The target is a co-chaperone DjlA N-terminal domain-containing protein from Bacillota.

Target sequence: MMYEQDYIMRIIANLVQFLARIVFGKDTATYELSRDEEHKESDELHKALVVLLSEGEINEAENLLFDKFNPKDNRHMMVAVDFYHRLNNLDDGVLQENDFSREEIEEGLRDIASKAGIVILNRHGVT

Starting minibinder sequence: MKKFLIEPIPENPKLVDPLHVLTTDLELLGKITGVKEQYVEELKAKGLKARVVVREVPLDYAN

This is the structural model for those sequences.
């Protein structure tokens, strides 16, 4: 039975939707390339994350995200929310093969939001 | 500096918005409450009663 996995996927989906409305102003968490010089850095970060994910390098992608993340840049939040949305759409088997878990998706979302000043208390009412 | 707690919007039997959110940033407070008000309006459109609750809390709250 995978009832616990359904529950955590729902929690992650709620986090993604909430953050997407704050950051994108809409329900969908899809980062769109700006194609202008001012936003080249966030566009390049997004592209690099997508490449790493396509190669199954989930932990490396998350490390790159945190390494480059600028909490004062809303477009970096867009990149981050899109990234965790993509991770949550992966099957359990893909996550496990790449040494990752749904619990780490939830923790990552909370951590990135916290860096941006949005502290979302965990399921047990603690940070 | 002030710390604000924005409470979840519980609804029996469904959890529409289970999130307890804290911030000390007034611009983020406005954005967070705005999103929660959108959830409230969606519930009102379904004939359900809801409201956004914001409380000022101690700076060490939930540490």
């Amino acid at each position: 039975m995978m009832y616990e996995q359904d529950y955590i996927m729902r929690i992650i989906a709620n986090l993604v939707q909430f953050l997407a409305r704050i950051v994108f102003g809409k329900d969908t968490a899809t980062y769109e390339l700006s194609r202008d010089e001012e936003h080249k850095e966030s566009d390049e970060l997004h592209k690099a994350l997508v490449v790493l994910l396509s190669e199954g390098e989930i932990n490396e992608a998350e490390n790159l995200l945190f390494d480059k993340f600028n909490p004062k840049d809303n477009r970096h939040m867009m990149v981050a929310v899109d990234f965790y949305h993509r991770l949550n759409n992966l099957d359990d088997g893909v996550l496990q093969e790449n040494d990752f878990s749904r619990e780490e998706i939830e923790e990552g979302l909370r951590d990135i939001a916290s860096k941006a000043g949005i502290v979302i208390l965990n399921r047990h009412g603690v940070t | 500096m002030k710390k604000f707690l924005i409470e979840p919007i519980p609804e029996n039997p469904k959890l529409v918005d289970p999130l307890h959110v804290l911030t000390t940033d007034l611009e983020l407070l406005g954005k967070i409450t705005g999103v929660k008000e959108q959830y409230v309006e969606e519930l009102k459109a379904k004939g359900l009663k809801a409201r956004v609750v914001v409380r000022e809390v101690p700076l060490d709250y939930a540490n």

All structures and binding effects described here are computed predictions, not experimental findings.

## Mutant 1: H20L/I32V

The starting sequence serves as the working design, the best so far. Its H20, in the second strand, packs against target L121 and pairs with it through a backbone hydrogen bond, while I32, in the first helix, touches target F18.

For H20L/I32V, the predicted outcome is a large loss of affinity. L20 keeps both interactions, and V32 reaches target I22 as well as F18. The contacts do not explain the loss, and the pair is dropped.

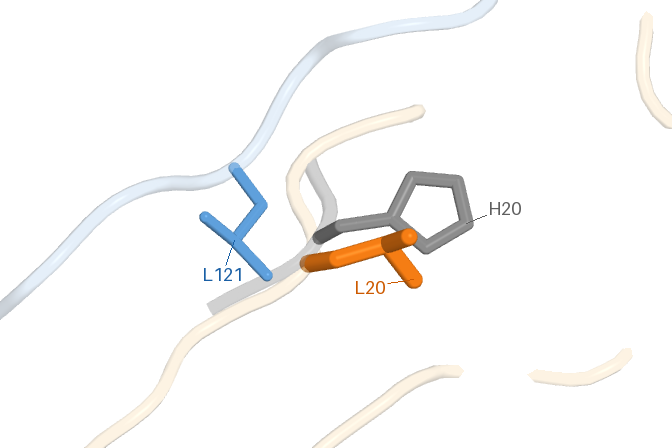
H20L beside target L121, with the old side chain in gray, the new one in orange and target residues in blue. In every panel, a dashed line is a polar contact in that particular model; some don't hold up in repeat predictions, and the text doesn't count them.

## Mutant 2: E37M/Q38M

Both positions lie in the binder's helix. E37 has no lasting contact with the target, and Q38 forms a hydrogen bond with target R21.

With E37M/Q38M, the modelled complex seems much more loosely bound, and the working design stands. The binder cannot be placed reliably, so its contacts are unknown. Losing a charge and a polar partner for arginine may matter, but neither mutation is isolated.

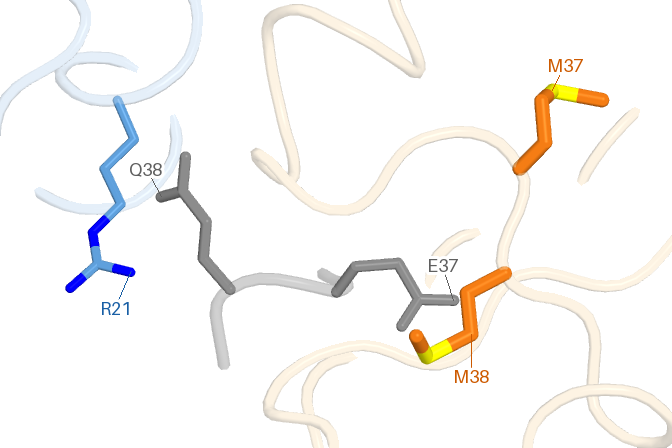
Q38M and E37M near target R21, with the mutant laid onto the earlier design's pose.

## Mutant 3: K36M/Q38M

Binder Q38 again gives up its hydrogen bond to target R21, this time alongside helix residue K36, which only grazes target F18.

The predicted effect of K36M/Q38M on binding is favorable, and this becomes the working design. M36 packs against target F18 and M38 against R21, although binder L19 loses target L15 and I120, and binder I32 eases away from F18. Flexible, nonpolar methionine plausibly suits both an aromatic ring and the hydrocarbon stem of arginine. Q38M is evidently acceptable here, which casts suspicion on E37M, or that pairing, in mutant 2.

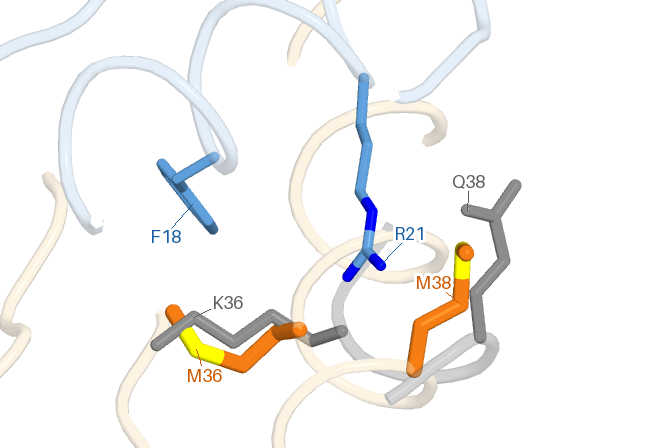
Q38M and K36M with target F18 and R21.

## Mutant 4: L19M/T23Y

In the binder's second strand, L19 rests against target F18, and T23 hydrogen-bonds to the backbone of target G117.

The L19M/T23Y mutant is predicted to bind much worse and is set aside. M19 adds target I120, and Y23 lies against G117 and I118, but the hydrogen bond disappears and binder L28 loses G117. A bulky ring may be a poor substitute for a short hydroxyl side chain so near the target backbone, though L19M may also contribute.

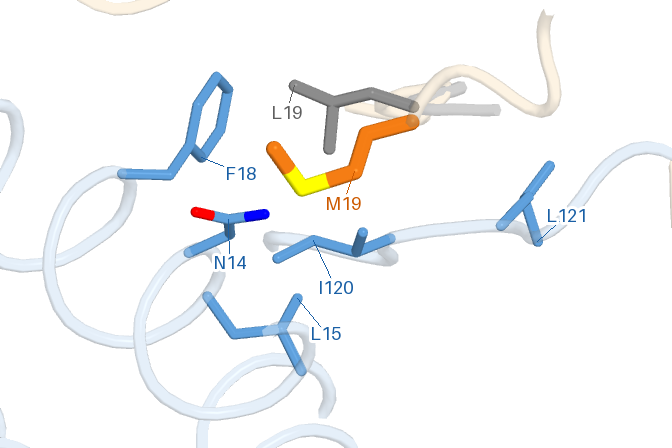
L19M among target N14, L15, F18, I120 and L121.

## Mutant 5: P18H/H20V

Binder P18, in the loop before the second strand, touches target R123. Binder H20 packs and pairs with target L121.

For P18H/H20V, the prediction is a loss of affinity, so neither mutation is kept. V20 preserves the interactions with L121, whereas H18 only brushes R123. Proline restricts the backbone, so replacing it may loosen the approach to the strand, but the histidine removed at 20 could matter too.

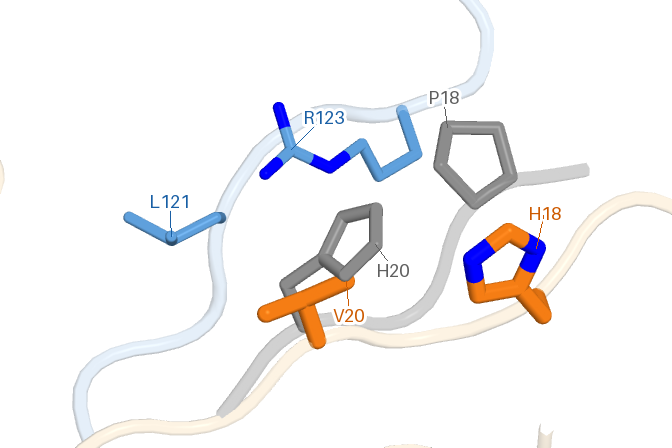
H20V and P18H with target L121 and R123.

## Mutant 6: H20L/T23Q

These mutations replace two hydrogen-bonding residues of the binder's strand: H20, paired with target L121, and T23, bonded to target G117.

With H20L/T23Q, the computed complex seems far more loosely bound, and the pair is rejected. The binder shifts and both hydrogen bonds vanish. Binder L22 loses target L121, and binder L28 loses G117 and I118. Glutamine is polar but perhaps too long to reproduce threonine's bond. Every replacement of H20 or T23 has accompanied a predicted loss, though none was made alone.

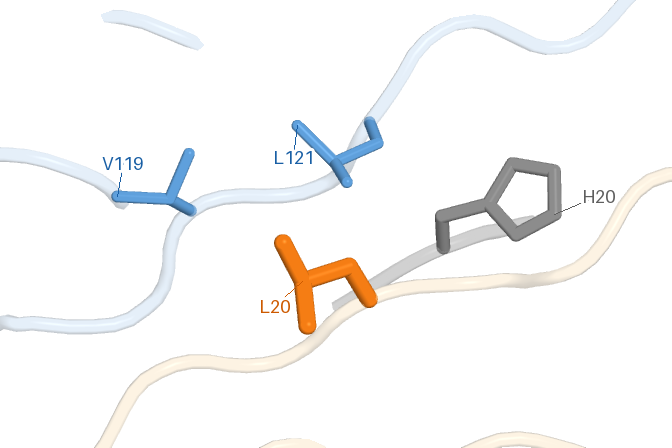
H20L with target V119 and L121.

## Mutant 7: V35L/M36I

In the binder's helix, V35 sits against target F18, R21 and I22, and M36 touches F18.

The predicted effect of V35L/M36I is strongly detrimental, leaving the working design unchanged. L35 keeps all three partners, but I36 has none. Other contacts also lapse: binder L19 with target F18, binder K31 with target I22, and binder M38 with target R21. The larger leucine may hold the helix away, or the branched isoleucine may lack methionine's reach.

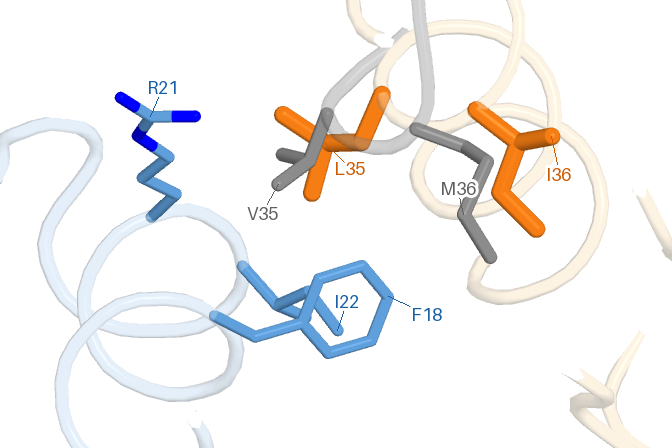
V35L and M36I facing target F18, R21 and I22.

## Mutant 8: L19M/V35T

Binder L19 meets target F18 from the strand, while binder V35 meets F18, R21 and I22 from the helix.

The L19M/V35T mutant probably binds worse, by prediction, and is not retained. M19 again adds target I120, and T35 keeps valine's partners. Threonine resembles valine in shape but brings a hydroxyl into largely nonpolar surroundings, a possible cost that cannot be separated from that of L19M.

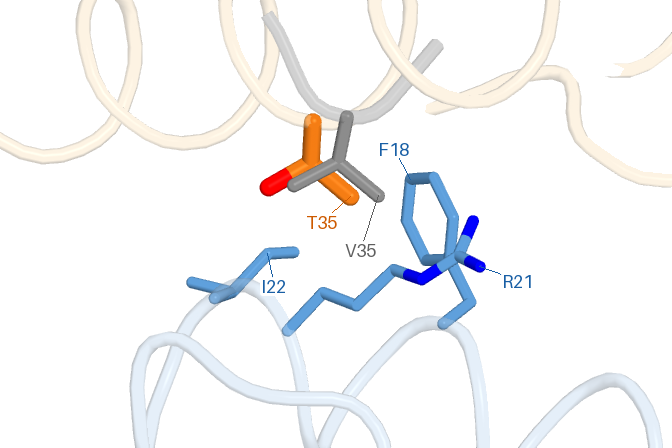
V35T with target F18, R21 and I22.

## Mutant 9: L19A/I32T

Binder L19 packs against target F18. Binder I32 makes only glancing contact with target F18, I22 and I118.

For L19A/I32T, the predicted outcome is a large drop in affinity, and both are discarded. The binder moves, leaving A19 off F18 and just within reach of target L121 and N122. T32 meets target I22, and binder Y39 settles against F18 and R21. Shrinking two hydrophobic side chains probably removes support around the target's aromatic ring.

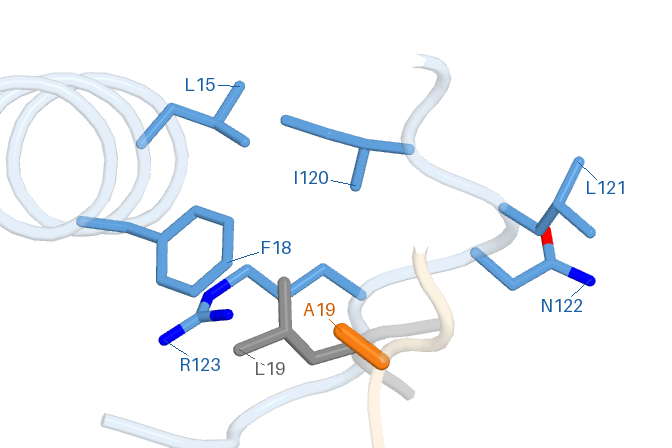
L19A among target L15, F18, I120, L121, N122 and R123.

## Mutant 10: L22Y/V35I

Binder strand residue L22 pairs with the backbone of target V119 and packs against V119 and L121. Binder V35 touches target F18, R21 and I22.

With L22Y/V35I, the modelled complex seems much less tightly bound, so the working design holds. Both new residues keep the old contacts, and binder V21 gains target I120, which leaves the loss unexplained. All three replacements of V35 have fared poorly, hinting at a site fitted to valine, although each came with another mutation.

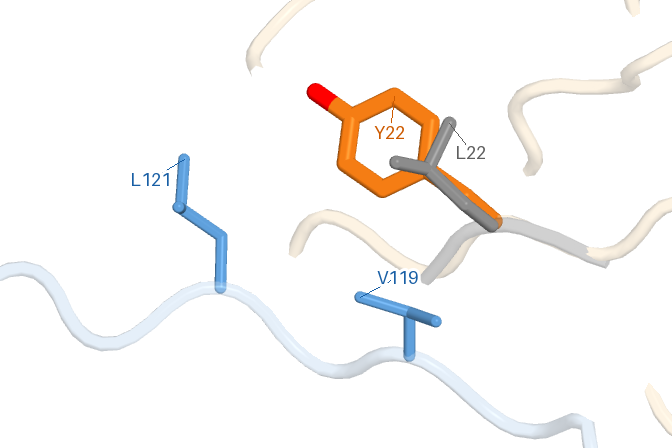
L22Y against target V119 and L121.

## Mutant 11: P18I/M36F

Binder P18 lies against target R123 from the loop, and binder M36 against target F18 from the helix.

The computed effect of P18I/M36F on binding is very unfavorable, and the pair is dropped. I18 loses contact with the target. F36 stays on target F18, joined by binder I32 and Y39, yet the added packing does not rescue the mutant. As in mutant 5, the loop may need proline's shape.

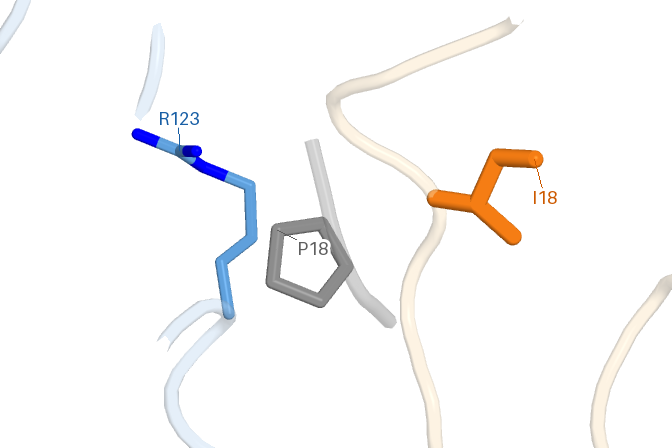
P18I near target R123.

## Mutant 12: M38F/A62P

Binder helix residue M38 packs against target R21, and A62, in the binder's tail, against target L121.

The M38F/A62P mutant is expected to bind worse and is not carried forward. F38 remains on R21, while P62 only skims target L121 and R123, and binder N63 picks up target V119. Proline may redirect the tail, or the rigid ring may fit arginine less well than methionine does.

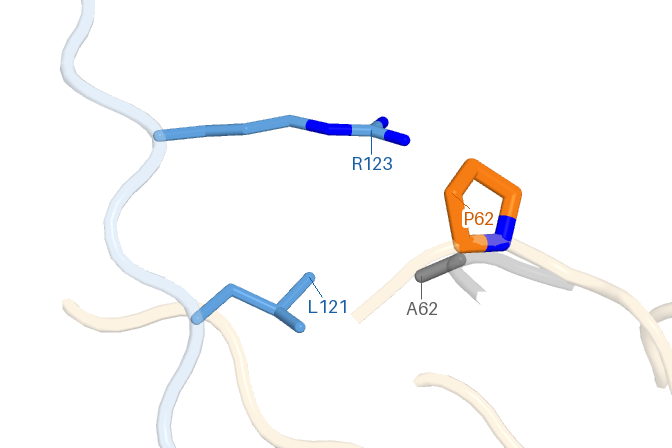
A62P near target L121 and R123.

## Mutant 13: L22K/L28G

Binder L22 pairs with target V119 and touches V119 and L121. Binder L28, in the helix, covers target G117 and I118.

For L22K/L28G, the predicted loss of affinity is large, and the working design stays. No trustworthy pose emerges, so explanations are tentative. Glycine removes a hydrophobic side chain and tends to destabilize helices, while lysine would bring a charge beside nonpolar target residues.

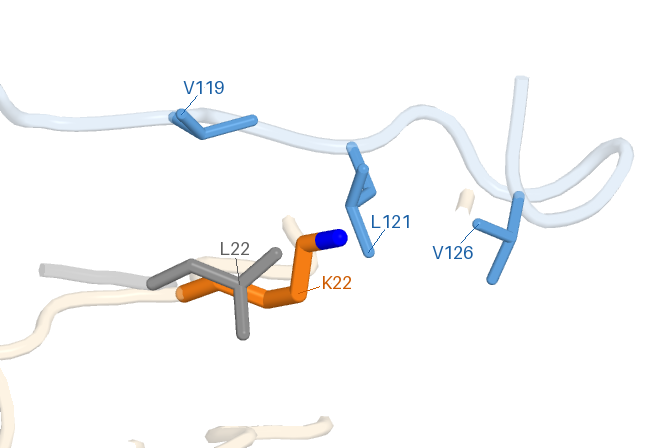
L22K with target V119, L121 and V126.

## Mutant 14: D17E/E42Y

Binder loop residue D17 has no persistent target contact. Binder E42, in the helix, forms a salt bridge with target R21.

With D17E/E42Y, the modelled complex seems about as tightly bound as before, and the working design is retained. E17 grazes target Y7, and Y42 makes no lasting contact. The salt bridge thus appears dispensable in this setting, unless D17E offsets its loss.

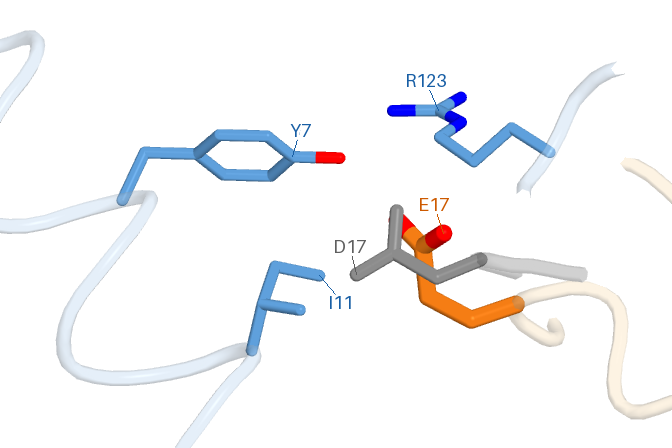
D17E with target Y7, I11 and R123.

## Mutant 15: P8F/L22Q

P8, in the binder's first strand, has no regular contact with the target. Binder L22 pairs with target V119 and packs against V119 and L121.

The predicted effect of P8F/L22Q on binding is favorable, making this the working design. Q22 keeps leucine's interactions, and F8 packs against target H124. Binder D17 now touches and hydrogen-bonds to H124, and binder V16 reaches target T127, although binder M36 leaves target F18. The aromatic ring may help hold the target's C-terminal tail against the binder's loop. Glutamine, uncharged and slimmer than tyrosine, seems to be accommodated at 22, but the credit cannot be divided.

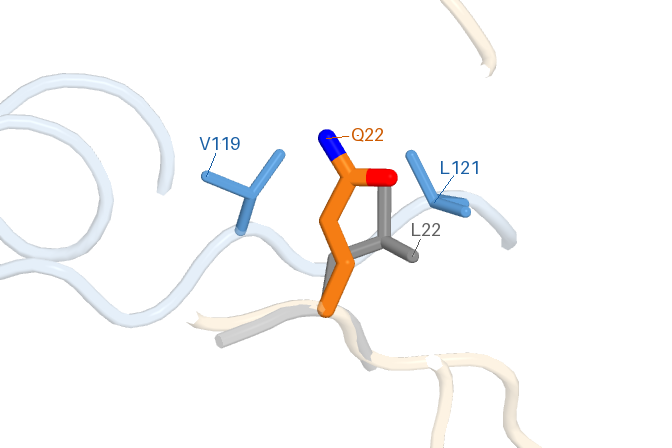
L22Q against target V119 and L121.

## Mutant 16: E42L/Y61I

Binder E42 supplies the salt bridge to target R21, and Y61, in the binder's tail, lightly touches target L121.

The E42L/Y61I mutant is predicted to bind less well and is set aside. Neither new residue holds a target contact. Binder D17 gains a salt bridge to target R10 and binder M36 regains F18, but binder F8 and V16 release the target's tail and the hydrogen bond from D17 to target H124 breaks. Since mutant 14 tolerates losing E42, the loosened tail is the likelier explanation.

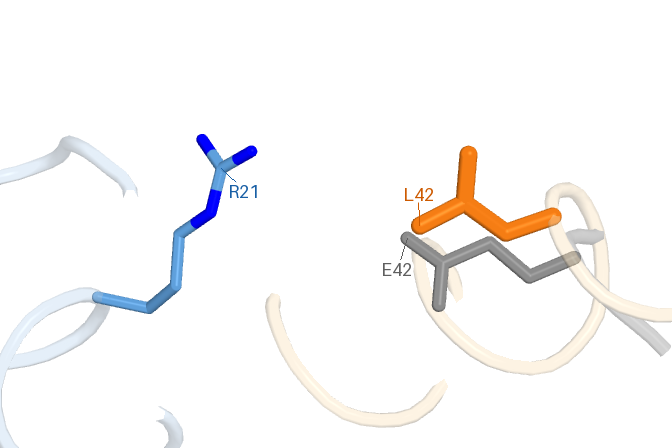
E42L near target R21.

## Mutant 17: F8L/L19F

Binder F8 packs against target H124, and binder L19 against target F18 and H124.

For F8L/L19F, the predicted outcome is little change in affinity, so the working design remains. L8 only brushes H124, while F19 keeps both partners and adds target I120. Binder I32 gains target F18, but binder V16, D17 and V35 lose packing with target T127, H124 and I22, respectively. Better filling at 19 may balance a weaker hold on the tail.

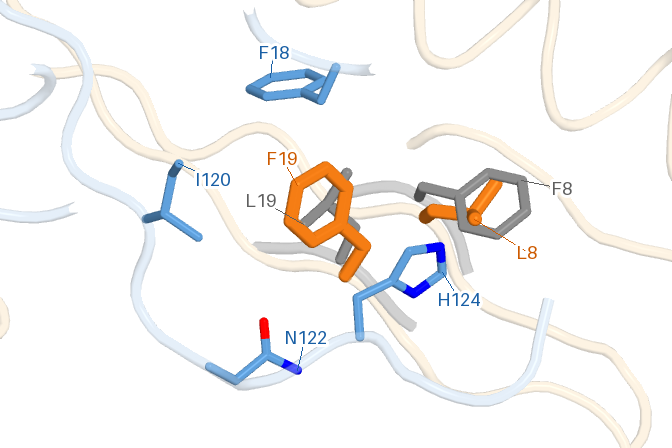
L19F and F8L with target F18, I120, N122 and H124.

## What the target favors

The best design is mutant 15, which carries P8F/L22Q/K36M/Q38M and is predicted to bind far better than the starting sequence.

Final sequence: MKKFLIEFIPENPKLVDPLHVQTTDLELLGKITGVMEMYVEELKAKGLKARVVVREVPLDYAN

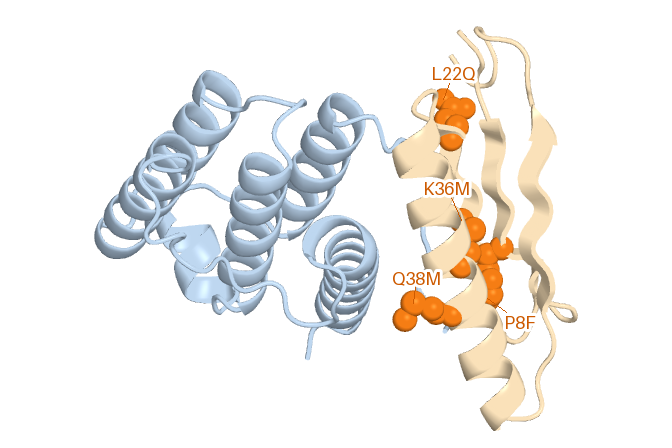
The whole final complex, with the target in pale blue, the binder in pale orange and side chains that differ from the start as orange spheres.

The predictions favor a binder strand that pairs with target V119 and L121 through positions 22 and 20, with histidine at 20, glutamine or leucine at 22, and threonine at 23 bonding to target G117. Beside it, they favor hydrophobic cover for target F18, I22 and I118: a large nonpolar residue at binder 19, valine at 21 and 35, and leucine at 28. Methionines at binder 36 and 38 are favored as a pair, with 38 lying against target R21, while the salt bridge from E42 seems less essential. Binder F8 and the loop from V16 to P18 hold the target's tail around H124.

The predictions disfavor shrinking the hydrophobic residues at binder 19, 28 and 32, replacing P18, H20, T23 or V35, and placing tyrosine or lysine at 22. Because every mutation is tested in a pair, these preferences are inferences, and added contacts alone do not guarantee better predicted binding.